# Fitting a minibinder to a strand edge of FabZ

An exposed β-strand edge poses a double chemical problem: its backbone needs hydrogen-bond partners, while the nonpolar side chains around it need shelter from water. Here the edge belongs to the gammaproteobacterial 3-hydroxyacyl-[acyl-carrier-protein] dehydratase FabZ. A 63-residue minibinder pairs its first strand with it and lays helices alongside. All structures and outcomes below are computed predictions, untested by experiment.

Target sequence: MNGLDVFEHWSVLVSEILIEEILDLIPHRYPFVLVDRVMSCEVNECIHAIKNVTINEPFFTGHFPKKPVMPGVLMIEAMAQAAGILMLASDTQPSDEQALFVLAGVDHARFKQMVTPGDQLHLYLTLDKVRRGIAAFSGEIKVLDRVVCTASLLLAKR

Starting binder: SPRKFRVIFQAPNGTVIEVAEMTAEQVLELKEMVRRLRAAGASEDEQIEQVRLFVERVKRENQ

Here is the predicted structure of the unmutated complex.
Amino acid sequence: MNGLDVFEHWSVLVSEILIEEILDLIPHRYPFVLVDRVMSCEVNECIHAIKNVTINEPFFTGHFPKKPVMPGVLMIEAMAQAAGILMLASDTQPSDEQALFVLAGVDHARFKQMVTPGDQLHLYLTLDKVRRGIAAFSGEIKVLDRVVCTASLLLAKR
Amino acid sequence: SPRKFRVIFQAPNGTVIEVAEMTAEQVLELKEMVRRLRAAGASEDEQIEQVRLFVERVKRENQ
Repeated sequence: MNGLDVFEHWSVLVSEILIEEILDLIPHRYPFVLVDRVMSCEVNECIHAIKNVTINEPFFTGHFPKKPVMPGVLMIEAMAQAAGILMLASDTQPSDEQALFVLAGVDHARFKQMVTPGDQLHLYLTLDKVRRGIAAFSGEIKVLDRVVCTASLLLAKR
Repeated sequence: SPRKFRVIFQAPNGTVIEVAEMTAEQVLELKEMVRRLRAAGASEDEQIEQVRLFVERVKRENQ
């Protein structure tokens, strides 16, 4: 039976996490919630989440009045929120106090294509390592099959 | 009480084996069990059986 052993590894996936549970996991609220749904995640490994970018996003009033373009820094924030969801969903010792993960660093950010109303962001975050309450992530955002953003993130637990 | 998530367990070929509600701790325990079985050379059938037994125990504990 060795032929089957070379295809893929076992996966243990948390299936969809909907907005109600997302709001229970992270403290972010309107107008600064940038994750609509978790499509899946593997505890302590990775997360795939989505954000639907609509004309109704509050930041388009200022960025830019004549041309709605999602700010690159908010794409970074969306990735940070998805990474935070993974950390909180992976927490084996939850407490009554809301845990906070704050963005502690961003490295090698590249913005490869503009994002506009009508785009759906697919947020892919992989946990690379955790040390002393600091989690390092590799992040990628796709729209359809196109990569629009890549970055490395550091999140710190408070 | 710890959060429980709807968790899908898929064999290497993508076939869904079980669906259960588990805590993050239970998910990590299951992942470690499977890792040890693979490292020990257990067949896919043995891995599937142990996953199902683990899931049955979790379901009983959740009642």

Each step mutates the current lead, the best binder so far, and only improvements carry forward.

## 1. I8S

Binder Ile8 pairs its backbone with target Leu13 and rests against Ser15. The mutation is predicted to be harmless, but brings no gain. Serine keeps the pairing and loses the Ser15 contact, which therefore seems dispensable.

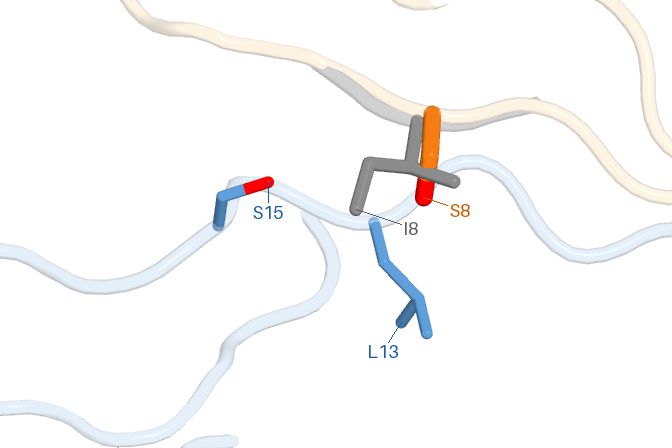
I8S beside target Leu13 and Ser15, with the old side chain gray, the new one orange and target residues blue. The close-ups each come from a single predicted structure, whose polar contacts are dashed; a bond that most other predictions lack is treated as absent in the text.

## 2. R6A/V51I

Binder Arg6 hydrogen-bonds through its backbone to target Ser15, while Val51, in the second helix, touches target Trp10. Predicted binding is weaker. The variant cannot be placed reliably, leaving the cause open.

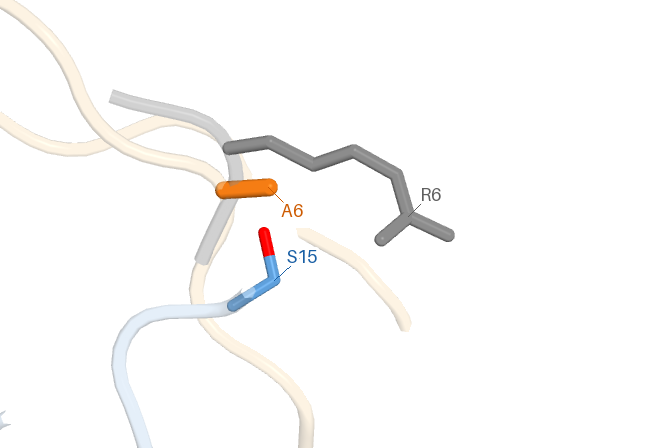
R6A beside target Ser15.

## 3. P12N/A24V

The binder's loop residue Pro12 lies against target Glu8, His9 and Trp10; Ala24, in its first helix, touches target Ser90. The variant is predicted to bind better and becomes the current lead.

Asn12 retains only His9, but Val24 reaches target Val43 and Thr92 as well as Ser90. Binder Ile8 gains packing against target Leu13, and binder Lys31 loses its salt bridge to target Glu45. Valine may fill the space better, though either mutation could be responsible.

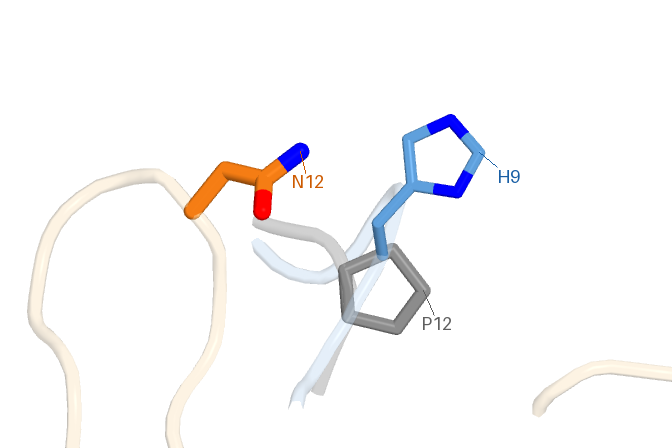
P12N near target His9, with the old binder laid onto the new pose.

## 4. V24H/K31I

Binder Val24 meets target Val43, Ser90 and Thr92; binder Lys31 touches target Val12 and forms a salt bridge with Glu42. By the model, this variant is far less likely to bind. No dependable pose emerges. Histidine may crowd the site, and isoleucine cannot form a salt bridge.

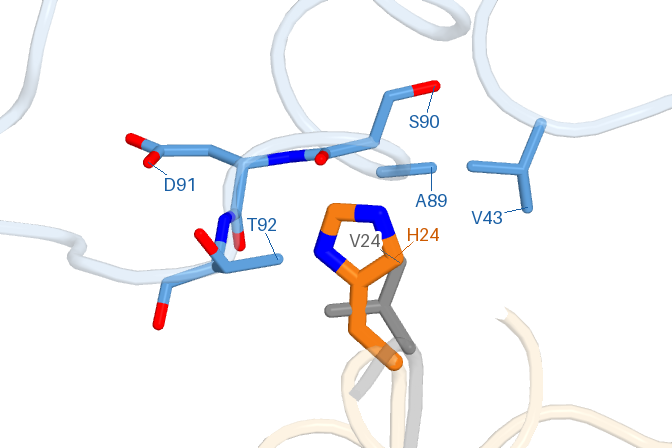
V24H, laid onto the earlier design's pose, near target Val43, Ser90 and Thr92.

## 5. F5Y/T15P

Binder Phe5 sits among target Val14, Ile17, Glu21 and Ala89; the binder's loop residue Thr15 makes no lasting contact. Predicted binding is about the same, so the current lead stands. Tyrosine keeps those neighbours and proline stays off the target, suggesting that either aromatic ring serves at position 5.

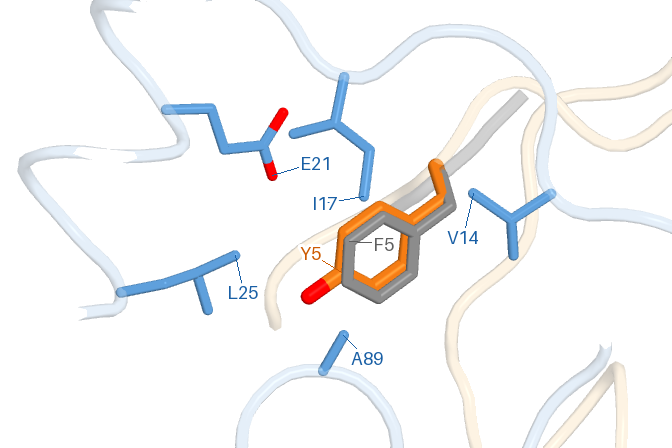
F5Y among target Val14, Ile17, Glu21, Leu25 and Ala89.

## 6. Q10D/A11S

On the binder's first strand, Gln10 pairs with target Ser11, and Ala11 grazes target His9 and Trp10. The predicted effect is strongly negative. There is no trustworthy pose, but aspartate favors strands poorly and might weaken the pairing.

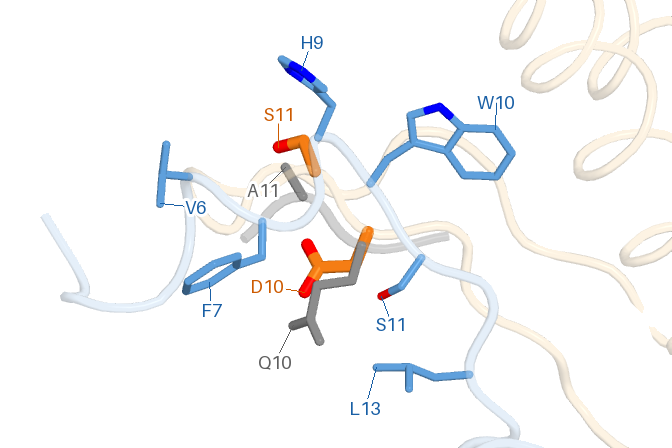
Q10D/A11S near target His9, Trp10, Ser11 and Leu13.

## 7. R3F/R6Q

Binder Arg3 forms salt bridges with target Glu21 and Asp24 and touches Leu25; binder Arg6 pairs with target Ser15. The variant is predicted to bind worse. Phe3 contacts target Ile17, Glu21, Leu25 and Ala89, while Gln6 adds a hydrogen bond to Ser15. These gains may not repay the lost charge pairing.

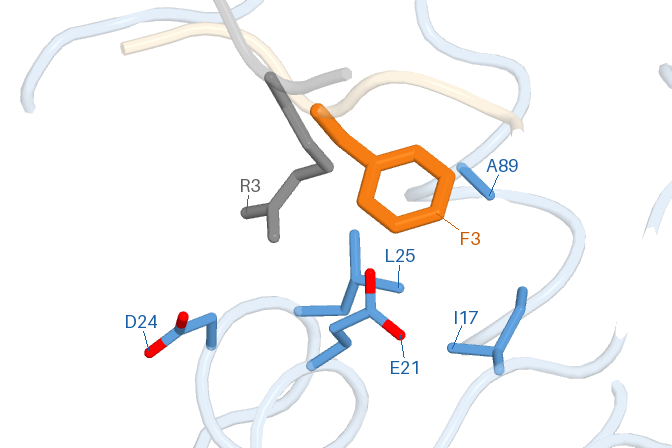
R3F near target Ile17, Glu21, Asp24, Leu25 and Ala89.

## 8. V7F/K31Q

Binder Val7 brushes target Val12, Leu13 and Val14, while binder Lys31 engages target Val12 and Glu42. Predicted binding is much weaker. Without a reliable pose, crowding by phenylalanine and loss of lysine's charge remain guesses.

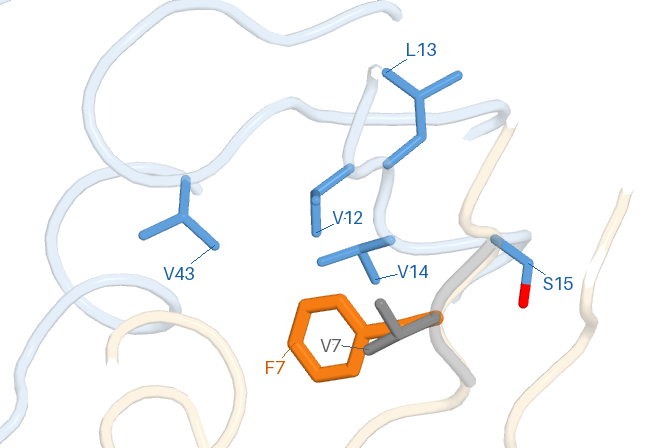
V7F near target Val12, Leu13, Val14 and Val43.

## 9. N13D/V27I

Asn13, in a binder loop, lightly touches target Val6; Val27, in the binder's first helix, contacts target Val43. The pair is predicted to be helpful and joins the current lead. Asp13 has no steady partner, and Ile27 still meets Val43. The larger side chain may fit more snugly, but the contacts do not explain the gain.

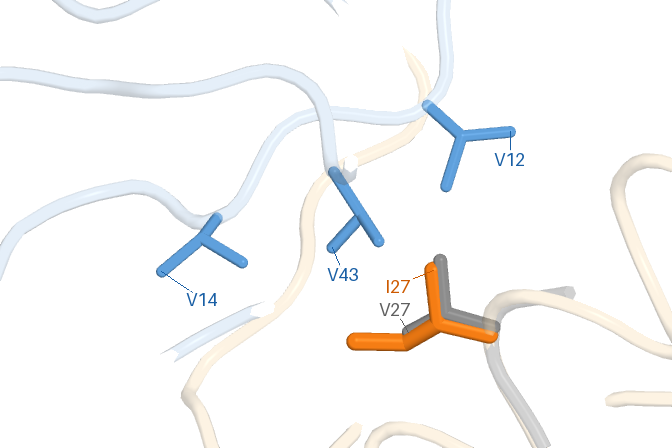
V27I near target Val12, Val14 and Val43.

## 10. Q10D/V34R

Binder Gln10 pairs with target Ser11 and now leans on Leu13; binder Val34 has no persistent contact. The variant is predicted to bind far worse. Asp10 adds a hydrogen bond to Ser11 and Arg34 bonds to target Trp10's backbone, but binder positions 8 and 10 stop packing against Leu13. Aspartate, shared with step 6, is suspect, though neither step isolates it.

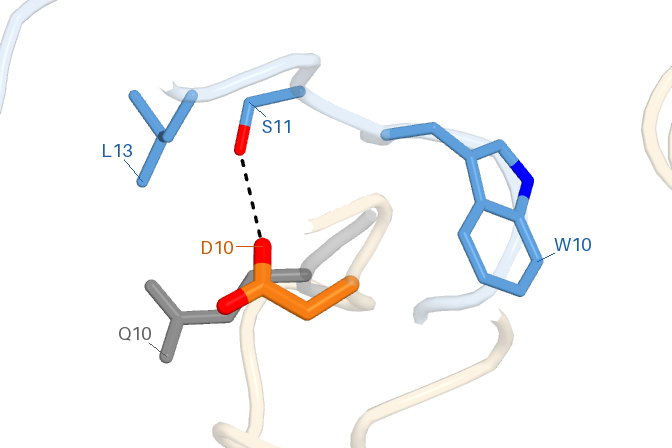
Q10D beside target Trp10, Ser11 and Leu13.

## 11. A11P/I27V

Binder Ala11 skims target His9 and Trp10, and binder Ile27 rests on target Val43. The predicted effect is negative. Pro11 grazes only Trp10, Val27 keeps Val43, and binder Ile17 leaves Trp10. Proline may distort the strand, or the return to valine may loosen packing.

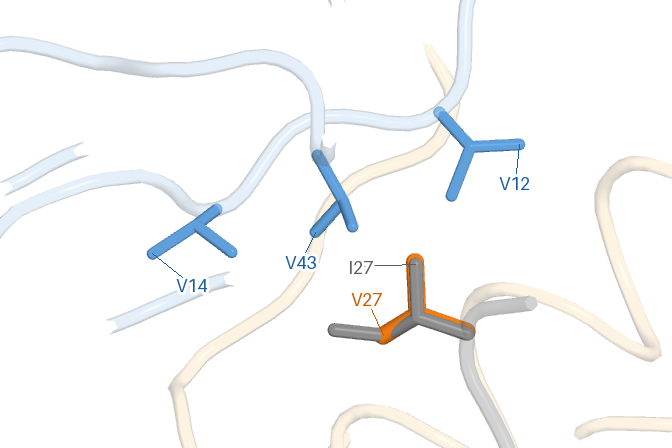
I27V near target Val12, Val14 and Val43.

## 12. F9Y/A11M

Binder Phe9 lies against target Trp10 and Val12; binder Ala11 just reaches target His9 and Trp10. These mutations are predicted to be harmful together. Tyr9 loses Val12, and Met11 brushes only His9. A hydroxyl may suit this nonpolar patch poorly, or methionine may be too large.

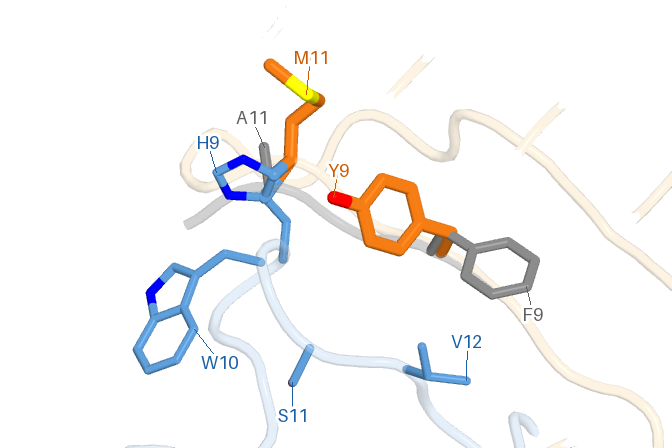
F9Y/A11M beside target His9, Trp10, Ser11 and Val12.

## 13. I8Y

Binder Ile8 pairs with target Leu13 and packs against both it and Ser15. Predicted binding is weaker. Tyrosine preserves these contacts, while binder Asn12 gains a bond to target Trp10's backbone and binder Ile17 loses contact with that residue. Since serine was tolerated earlier, the ring's bulk may be shifting the interface.

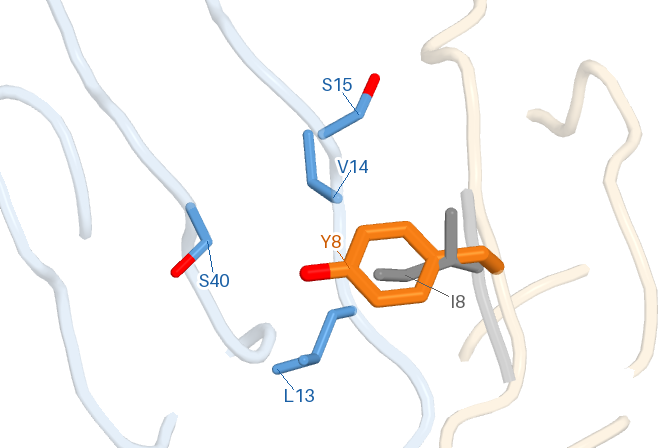
I8Y near target Leu13, Val14, Ser15 and Ser40.

## 14. R3K/V34A

Binder Arg3 bridges target Glu21 and Asp24 and touches Leu25; binder Val34 lacks a steady partner. By the model, binding becomes far less likely. Lys3 loses Asp24, and although Ala34 meets target Phe7 and Trp10, packing against target Val12 and Leu13 thins. Arginine's broad charged group may span the acids better, while alanine may let the helix shift.

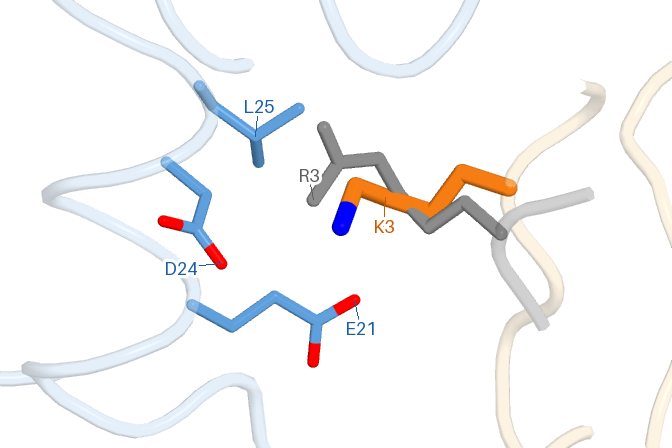
R3K beside target Glu21, Asp24 and Leu25.

## 15. Q10T

Binder Gln10 pairs with target Ser11 and contacts Leu13. The variant is predicted to bind worse. Threonine adds a hydrogen bond to Ser11 but loses Leu13, and binder Leu30 and Lys31 leave target Val12. Threonine suits strands, so the trouble, as with aspartate, may be a short polar side chain changing how the binder sits.

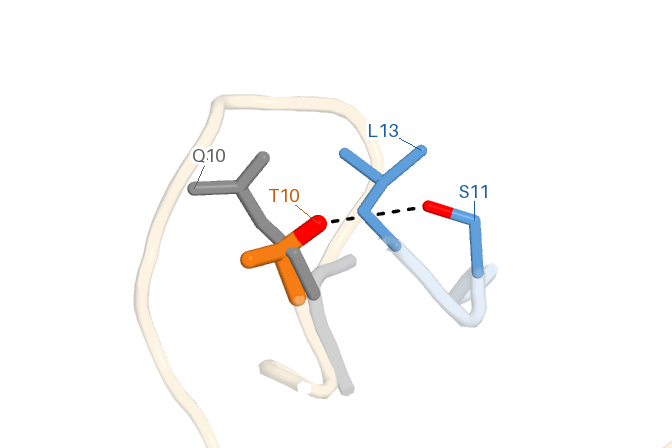
Q10T beside target Ser11 and Leu13.

## 16. R38V

Arg38, in the binder's first helix, forms a salt bridge with target Glu8. Predicted binding is stronger, and the variant becomes the current lead. Val38 only grazes target Val6, while binder Gln47 gains a hydrogen bond to target Trp10. Removing the long arginine may let the helices settle around that ring. Binder Ile8 and Gln10 stop packing against target Leu13, so that packing alone seems not to decide outcomes.

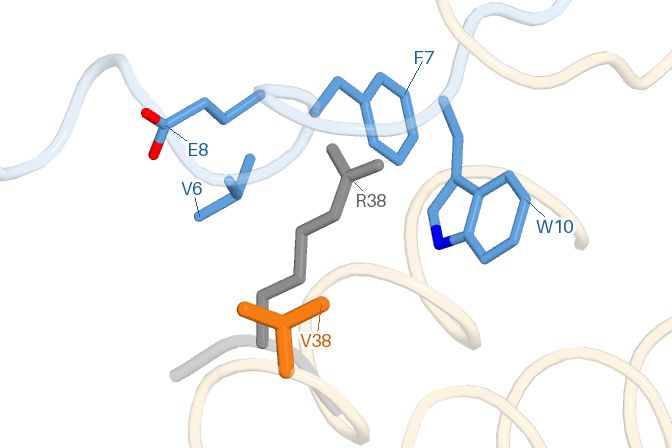
R38V near target Val6, Phe7, Glu8 and Trp10.

## The resulting design

The best design carries P12N/N13D/A24V/V27I/R38V. It is predicted to bind far better than the start, with a confidently modelled interface.

Final binder: SPRKFRVIFQANDGTVIEVAEMTVEQILELKEMVRRLVAAGASEDEQIEQVRLFVERVKRENQ

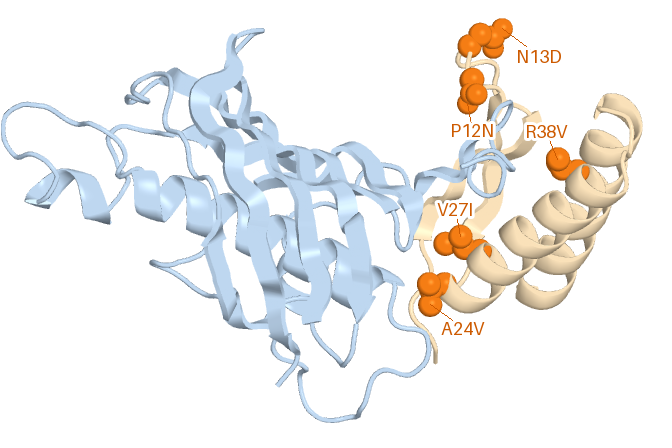
The final complex, with the target pale blue, the binder pale orange and side chains that differ from the start as orange spheres.

## What this target wants

The predictions favor a binder strand whose positions 6, 8 and 10 pair with the backbone of target Ser15, Leu13 and Ser11. Along it, they favor an aromatic ring at 5, glutamine at 10 and probably phenylalanine at 9. Just ahead of it, arginine at 3 appears to suit target Glu21 and Asp24.

On the first helix, branched nonpolar residues at 24 and 27 cover target Val43, though each arrived with a loop mutation. Binder Lys31 touches target Phe7 and Val12 and bonds to Val43's backbone. At 38, valine is favored over arginine, the only gain traced to a single mutation. Binder Phe9, Ala11, Ile17, Glu44, Gln47 and Ile48 surround target Trp10.

The predictions argue directly against tyrosine at 8 and threonine at 10. With less certainty, since the mutations came in pairs, they disfavor aspartate at 10, bulky rings at 7 or 24, and replacing binder Arg3, Ala11 or Lys31. An extra hydrogen bond or salt bridge does not by itself ensure stronger predicted binding.